The target is GrpE protein from Eubacteriales, with the sequence: MNLIGKWKVKELPVYPEPGKMIFVAVEDFPKYITDEDLLNDYMQQASFIYEFCEDGTVETMMPIPEEMMEKAKEQGAKIKGNYGVIDTTVWKEEDGKIFYDTKINGTVMDEPVSSFAEIKEAEDGTIRFNAGFTVLERV

The starting design is a 69-residue minibinder: MRSVEFEMDENGRITNIDIRMDSPPELEEVLGELNLFARRSAARNFLGEPTTAEEFQAFIDELLERFDQ

The predicted pose of the binder on its target:
């Protein structure tokens, strides 16, 4: 699997009923999300671009509003075109599997769990990111 | 015992998150939700409207309530 490059959000999880999660395509969000504030949050998340770089980094990028571009530059933000890098972590390949560092430390029944989460690829070429809670497709 | 603890720097950036859960499925759900929240928080920090510690704690409290039944 060649992860290098840019990926956009295809699907995010919604809960039509408590305890029942389904993945919904970005174009279908208005069918499942009626609360306006929640819909705006989902649309913002769907605007992110995730870039896997050859140096082993994964960058989360958001579109910068034109009116904020000068301020972002003055504050020293890392900018790539019209996007600002809002988060950076690392990815690695081990034993034929791909992982990224969630930067979250976990413990189950007093046993530590790695902060790295596996990135799995589906047959259609999409990948599961954010510990499985974001379906990405290649830009 | 279930808990989520965090650290936040002077600029409102979350610098550490520690999760303790009673089972792997519970951990997976909490980890996924926290990953999504972290992306939203990173966007707010970029826009100059950082998530407060109180907002994050409220999110954690609501998330952990899922397992009180």
């Amino acid at each position: 699997m060649n992860l290098i490059g840019k990926w956009k959000v295809k699907e995010l999880p919604v809960y039509p009923e408590p305890g029942k999660m389904i993945f919904v395509a970005v174009e279908d969000f208005p069918k499942y999300i009626t609360d306006e504030d929640l819909l705006n949050d989902y649309m913002q998340q769907a605007s992110f671009i995730y870039e896997f770089c050859e140096d082993g980094t994964v960058e989360t990028m958001m579109p910068i509003p034109e009116e904020m571009m000068e301020k972002a530059k003055e504050q020293g933000a890392k900018i790539k075109g019209n996007y600002g890098v809002i988060d950076t972590t690392v990815w690695k390949e081990e034993d034929g599997k791909i992982f990224y560092d969630t930067k979250i430390n976990g413990t189950v029944m007093d046993e530590p769990v790695s902060s790295f989460a596996e990135i799995k690829e589906a047959e259609d070429g999409t990948i599961r990111f954010n510990a499985g809670f974001t379906v990405l497709e290649r830009v | 015992m279930r808990s989520v603890e965090f650290e936040m720097d002077e600029n409102g950036r979350i610098t550490n998150i520690d999760i303790r859960m009673d089972s792997p499925p519970e951990l997976e759900e909490v980890l996924g939700e926290l990953n999504l929240f972290a992306r939203r928080s990173a966007a707010r920090n970029f826009l100059g409207e950082p998530t407060t510690a109180e907002e994050f704690q409220a999110f954690i409290d609501e998330l952990l309530e899922r397992f009180d039944q």

The site has two parts. The binder's second strand pairs with the target backbone at N105, T107 and M109. Its first helix lies across a surface that runs from target Y15 and F133, past N130 and Q45, to a largely nonpolar patch around M62, I64 and I86. All structures and outcomes described here are computed by a model, and none has been measured. Each variant is made from the best design so far, called the parent sequence, and is compared with it. Residues belong to the binder unless assigned to the target.

The first variant is L36R+R39L, in the first helix. L36 rests against target P13, N130 and F133, while R39 lies along target F48, Y50 and T60, with a salt bridge to D87 and a hydrogen bond to N130. The pair is expected to help and becomes the parent sequence. R36 retains the leucine's contacts and adds hydrogen bonds to target Y42 and Q45, and L39 sits against target Y50, T60 and D87. Arginine may suit position 36 because its stem covers nonpolar surface while its tip reaches polar groups, although neither swap is tested alone.

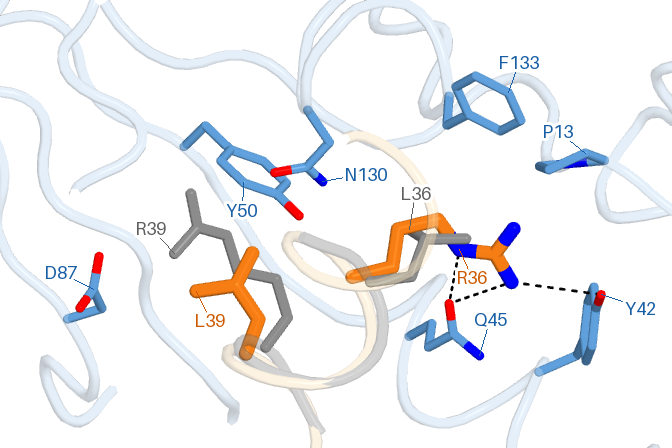
L36R+R39L near target Y42, Q45, Y50 and D87, with old side chains in gray, new ones in orange and target residues in blue. Each close-up shows one of several predicted models, with close polar atoms joined by dashes; a bond that most other predictions lack is treated as absent in the text.

E33D shortens a helix glutamate that touches target Y15 and F133 and hydrogen-bonds to the former. Predicted affinity is far lower. D33 keeps the hydrogen bond but no longer lies against either ring, which suggests that the extra methylene of glutamate supplies useful reach.

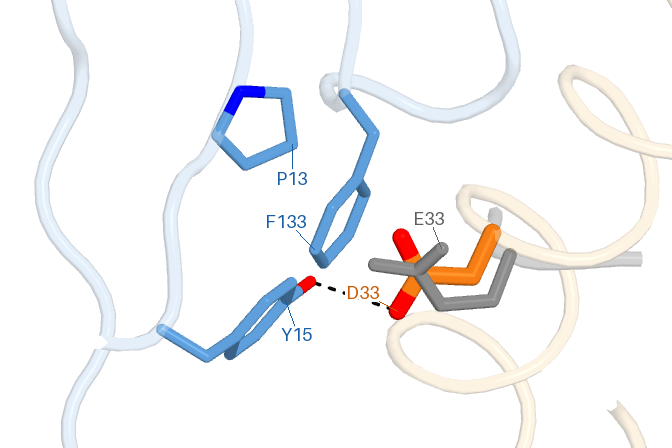
E33D beside target P13, Y15 and F133.

One helical turn earlier, E29S replaces a side chain that leans on target F133. This variant ranks about level with the parent sequence and is not kept. Serine only grazes the ring, so the original contact appears to contribute little.

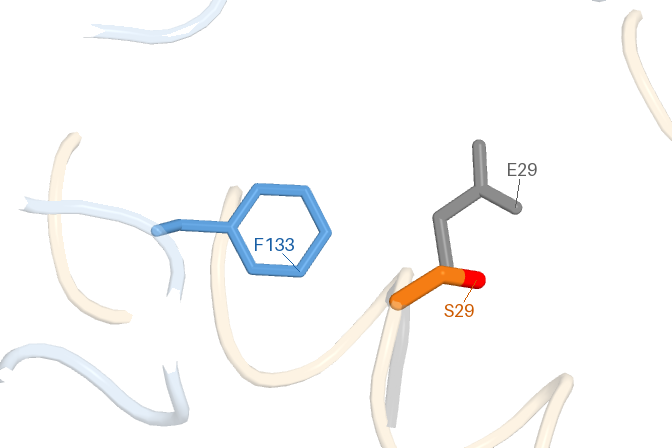
E29S with target F133.

N35F changes a helix asparagine that hydrogen-bonds to target Y100 and touches target N130. The variant is predicted to bind more tightly, and the swap is carried forward. F35 gives up the hydrogen bond and settles against target T102, I104, N130 and A131, probably covering this surface more fully. The strand pairing also changes: T15 and I17 gain backbone hydrogen bonds to target N105 and T107, respectively, while N16 and D18 lose their bonds to target N105. Some of the benefit may come from that rearrangement.

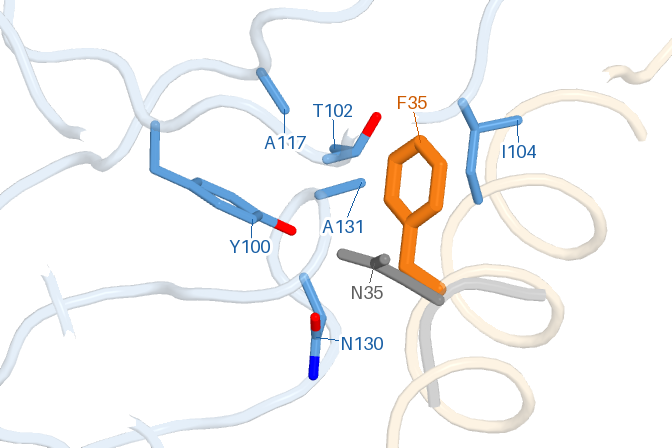
N35F among target Y100, T102, I104, N130 and A131.

E29I+F35T alters both that phenylalanine and E29, which now contacts target Y15 and F133. The combination ranks worse. I29 retains only target F133, and T35 touches target T102 and hydrogen-bonds to the N130 backbone but loses I104 and A131. The strand moves back toward its earlier pairing. Loss of the ring is a plausible cause, given that position 29 tolerates serine, but the isoleucine may also contribute.

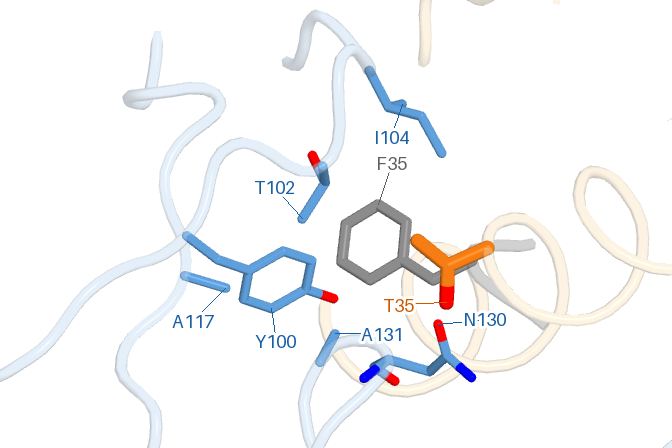
F35T among target Y100, T102, I104, N130 and A131.

In A38L+E49K, the helix alanine has only a glancing contact with target I104, and the loop glutamate has no lasting contact with the target. By the model, the variant is much less likely to bind. The new side chains engage the target no more than the old ones, and T15 loses its backbone bond to target N105. These contacts do not explain so large a drop.

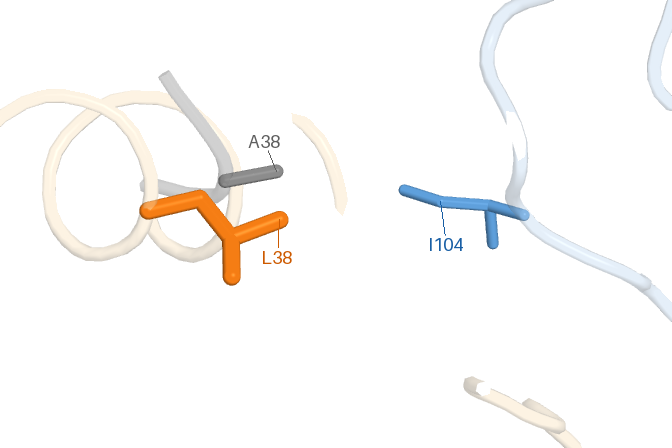
A38L next to target I104.

M21H+G32Q changes a loop methionine that brushes target V108 and M109, and a helix glycine that brushes target N130, A131 and F133. Together the swaps are expected to hurt considerably. H21 makes only light contact with target M109. Q32 reaches target P13, Y15 and F133, while E33 stops resting against that tyrosine. Crowding near E33 or a poorer fit in the loop could be responsible, and this variant cannot separate them.

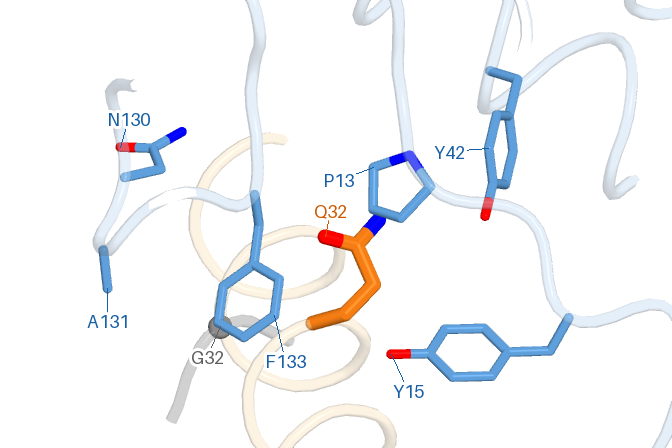
G32Q near target P13, Y15, N130 and F133.

F35Y adds a hydroxyl to the ring that sits against target T102, I104, N130 and A131. The result is predicted to bind more weakly. The binder shifts on the target, and Y35 gains target Y100 and F129 but loses A131. As in the variant with T35, the backbone bonds from T15 to target N105 and from I17 to target T107 disappear. The polar tip may be hard to accommodate in the position that phenylalanine adopts.

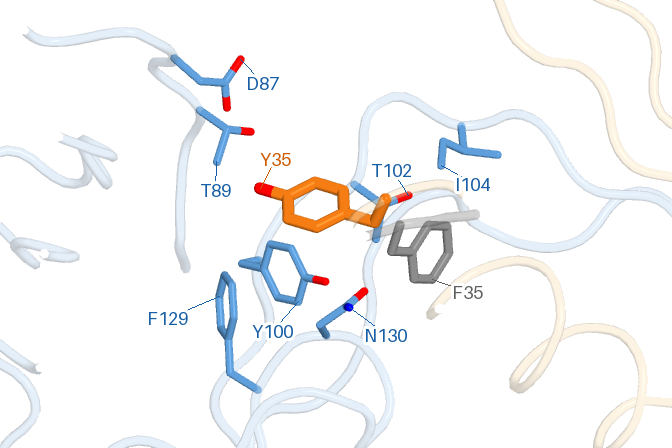
F35Y among target Y100, T102, I104, F129 and N130.

D18T+R36Q replaces a strand aspartate that hydrogen-bonds to target T107, along with the arginine that bonds to target Y42 and Q45 and lies against P13, N130 and F133. It ranks far worse. T18 has no persistent contact, and Q36 only skims target Q45, Y50, N130 and T134. The missing hydrogen bonds probably matter, though the share due to each swap is unknown.

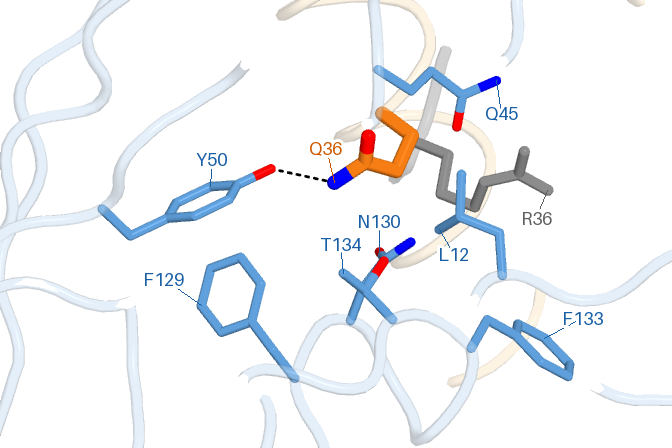
R36Q near target Q45, Y50, N130, F133 and T134.

G32D puts an acidic side chain on the glycine that lightly meets target N130, A131 and F133. Predicted affinity is essentially unchanged, and the parent sequence stays. D32 contacts target P13, Y15 and F133 and hydrogen-bonds to the tyrosine. Meanwhile E33 loses its packing against target Y15, and F35 against target N130, so gains and losses may cancel.

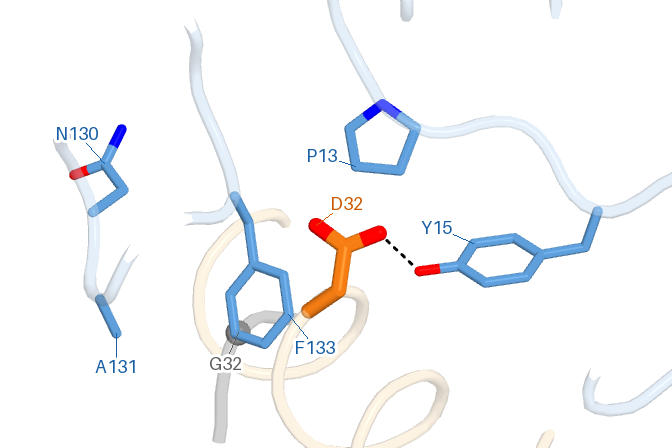
G32D beside target P13, Y15, N130 and F133.

L27N+F46E affects both ends of the first helix. L27 touches target V108, and F46 nestles among target I64, A72, A77, G84, V85 and I86. This variant is predicted to bind far more weakly. N27 makes no stable contact, E46 retains only target A77 and I86, and backbone bonds are lost along the strand. Placing a charge in a nonpolar patch is likely to be costly, but the loss of the leucine may add to the effect.

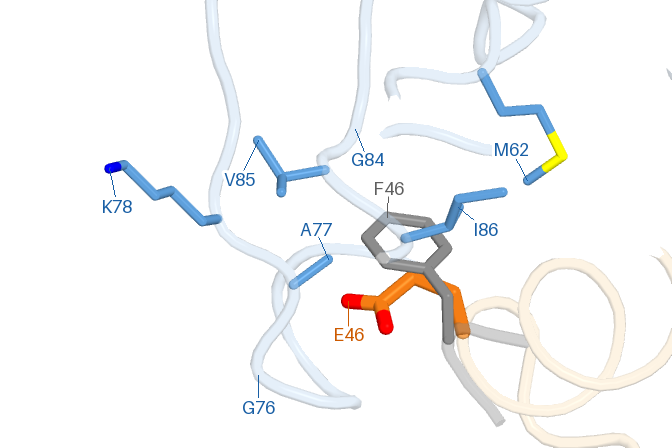
F46E facing target M62, A77, G84, V85 and I86.

L39I moves the branch point of the side chain that contacts target Y50, T60 and D87. The model finds binding about equally likely, so leucine remains. I39 rests on target F48 instead, suggesting that this area accepts more than one aliphatic shape.

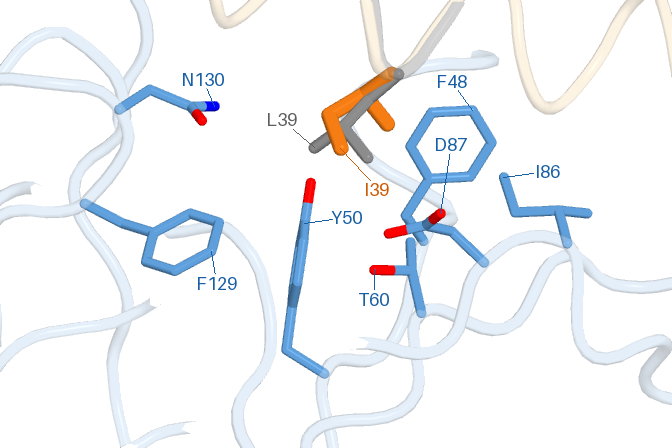
L39I near target F48, Y50, T60 and D87.

L27W+R66F replaces the leucine on target V108 and a second-helix arginine that touches target Y15. The pair is expected neither to help nor to hurt, and is not adopted. W27 contacts target V108 and V113 and hydrogen-bonds to the S114 backbone, while F66 spreads over target Y15, G19, K20 and M21. The added surface may be offset by contacts lost elsewhere, including I17 with target I104 and F35 with target A131.

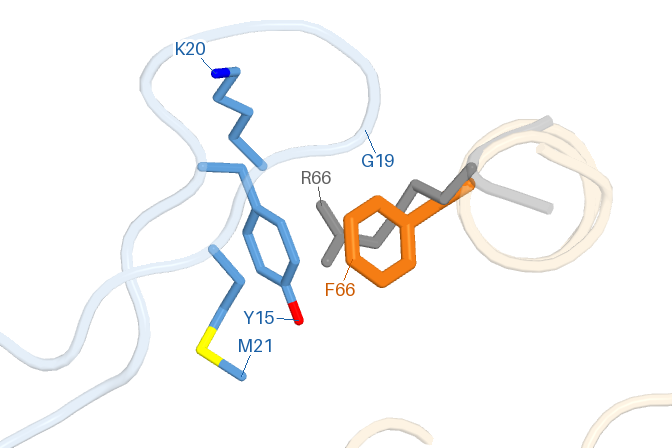
R66F near target Y15, G19, K20 and M21, with the old binder overlaid on the new pose.

R40E reverses the charge of a helix residue that forms a salt bridge with target D41 and touches target Q45. Predicted affinity is much lower. E40 places its carboxylate close to that of target D41, so an attraction turned into a repulsion is the likely reason.

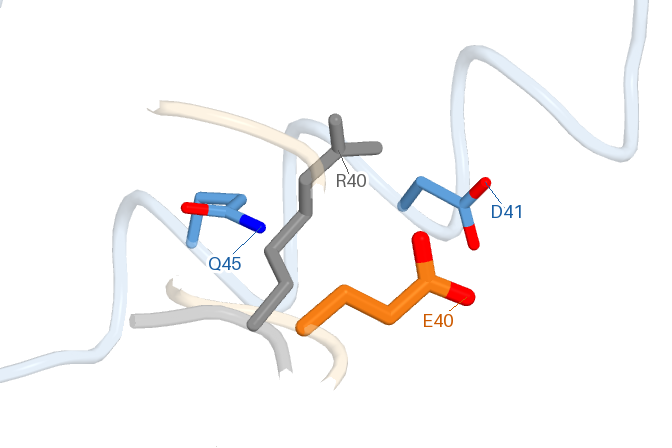
R40E opposite target D41 and Q45.

D22E lengthens an aspartate in the loop between the second strand and first helix, where it grazes target M109. The variant ranks better and becomes the parent sequence. E22 itself has no consistent contact with the target. Elsewhere, R13 gains a salt bridge to target D87, and L47 loses contact with target M68. The same bridge appears in variants that bring no improvement, so the contacts leave this gain unexplained.

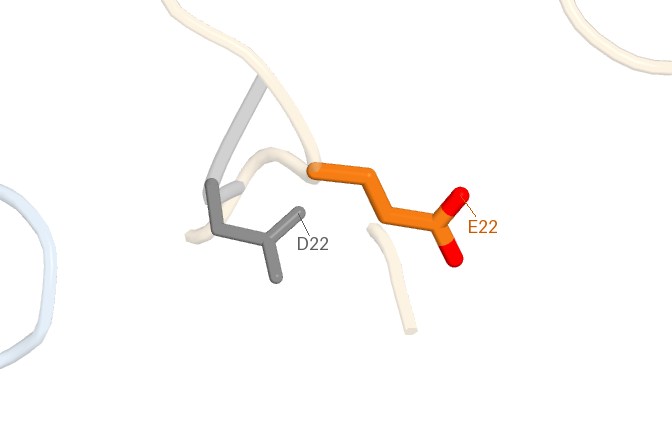
D22E, with the old binder overlaid on the new pose and no target residue close enough to draw.

L39I is tried again in this parent sequence, where L39 lies against target Q45 and F48. Predicted affinity stays about the same, and the swap is not kept. I39 holds both contacts and adds target N130, consistent with the two side chains filling this space similarly well.

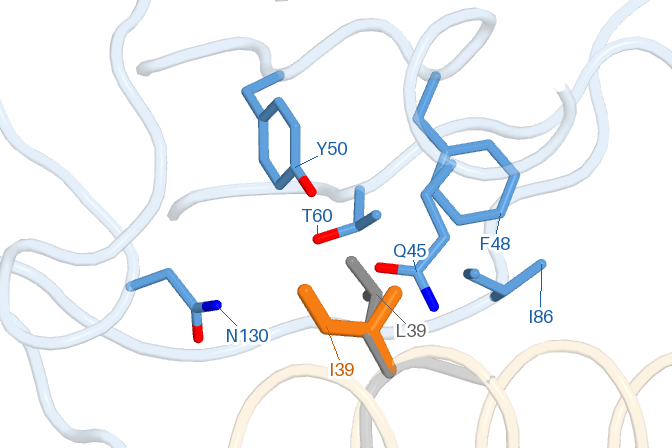
L39I near target Q45, F48, Y50 and N130.

L31A+G32A changes adjacent helix residues: L31 rests on target F133, and G32 just reaches target Y15 and F133. The variant is far less likely to bind, by the model. A31 only brushes target I104, while A32 contacts target N130 and F133 and hydrogen-bonds to the former through its own backbone. Nearby, P25 and E28 lose their contacts with target G19 and M21, respectively. Removing bulk at one position and adding it at the next may reseat the helix, but neither swap is isolated.

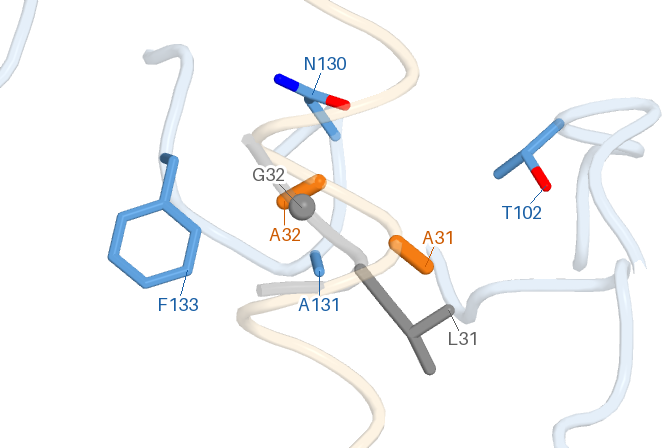
L31A+G32A near target T102, N130, A131 and F133, with the old binder overlaid on the new pose.

The best design carries D22E+N35F+L36R+R39L, ranks far better than the starting design and has a confidently predicted interface. Its sequence is: MRSVEFEMDENGRITNIDIRMESPPELEEVLGELFRFALRSAARNFLGEPTTAEEFQAFIDELLERFDQ

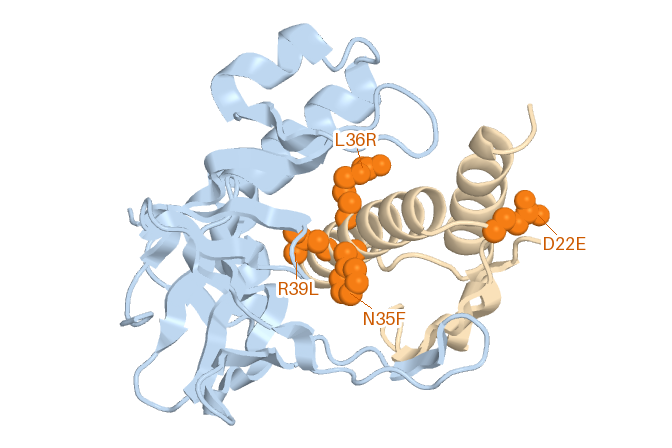
The whole final complex, with the target in pale blue, the binder in pale orange and the side chains changed by D22E+N35F+L36R+R39L as orange spheres.

The predictions favor a binder that pairs a strand, through positions 15, 17 and 19, with the target backbone at N105, T107 and M109, and lays a helix across the neighboring surface. On that helix they favor phenylalanine at 35 against target T102, N130 and A131, and either leucine or isoleucine at 39 near target F48. The best design also keeps F46 in the nonpolar patch around target I64 and I86, L31 on target F133 and L27 on target V108, although the evidence for these comes from paired swaps. Among charged residues, the predictions favor arginine at 36 and 40, near target D41 and Q45, and glutamate at 33, long enough to lie against target Y15. Glutamate is also preferred to aspartate at 22, for no evident structural reason.

The clearest things to avoid are a negative charge at 40, the shorter aspartate at 33 and a hydroxyl on the ring at 35. Paired swaps also argue against a charge at 46, glutamine at 36 and small side chains at 31 or 35. Extra contacts at 27, 32 or 66 do not by themselves raise predicted affinity, so each new contact is best weighed against those lost elsewhere in the interface.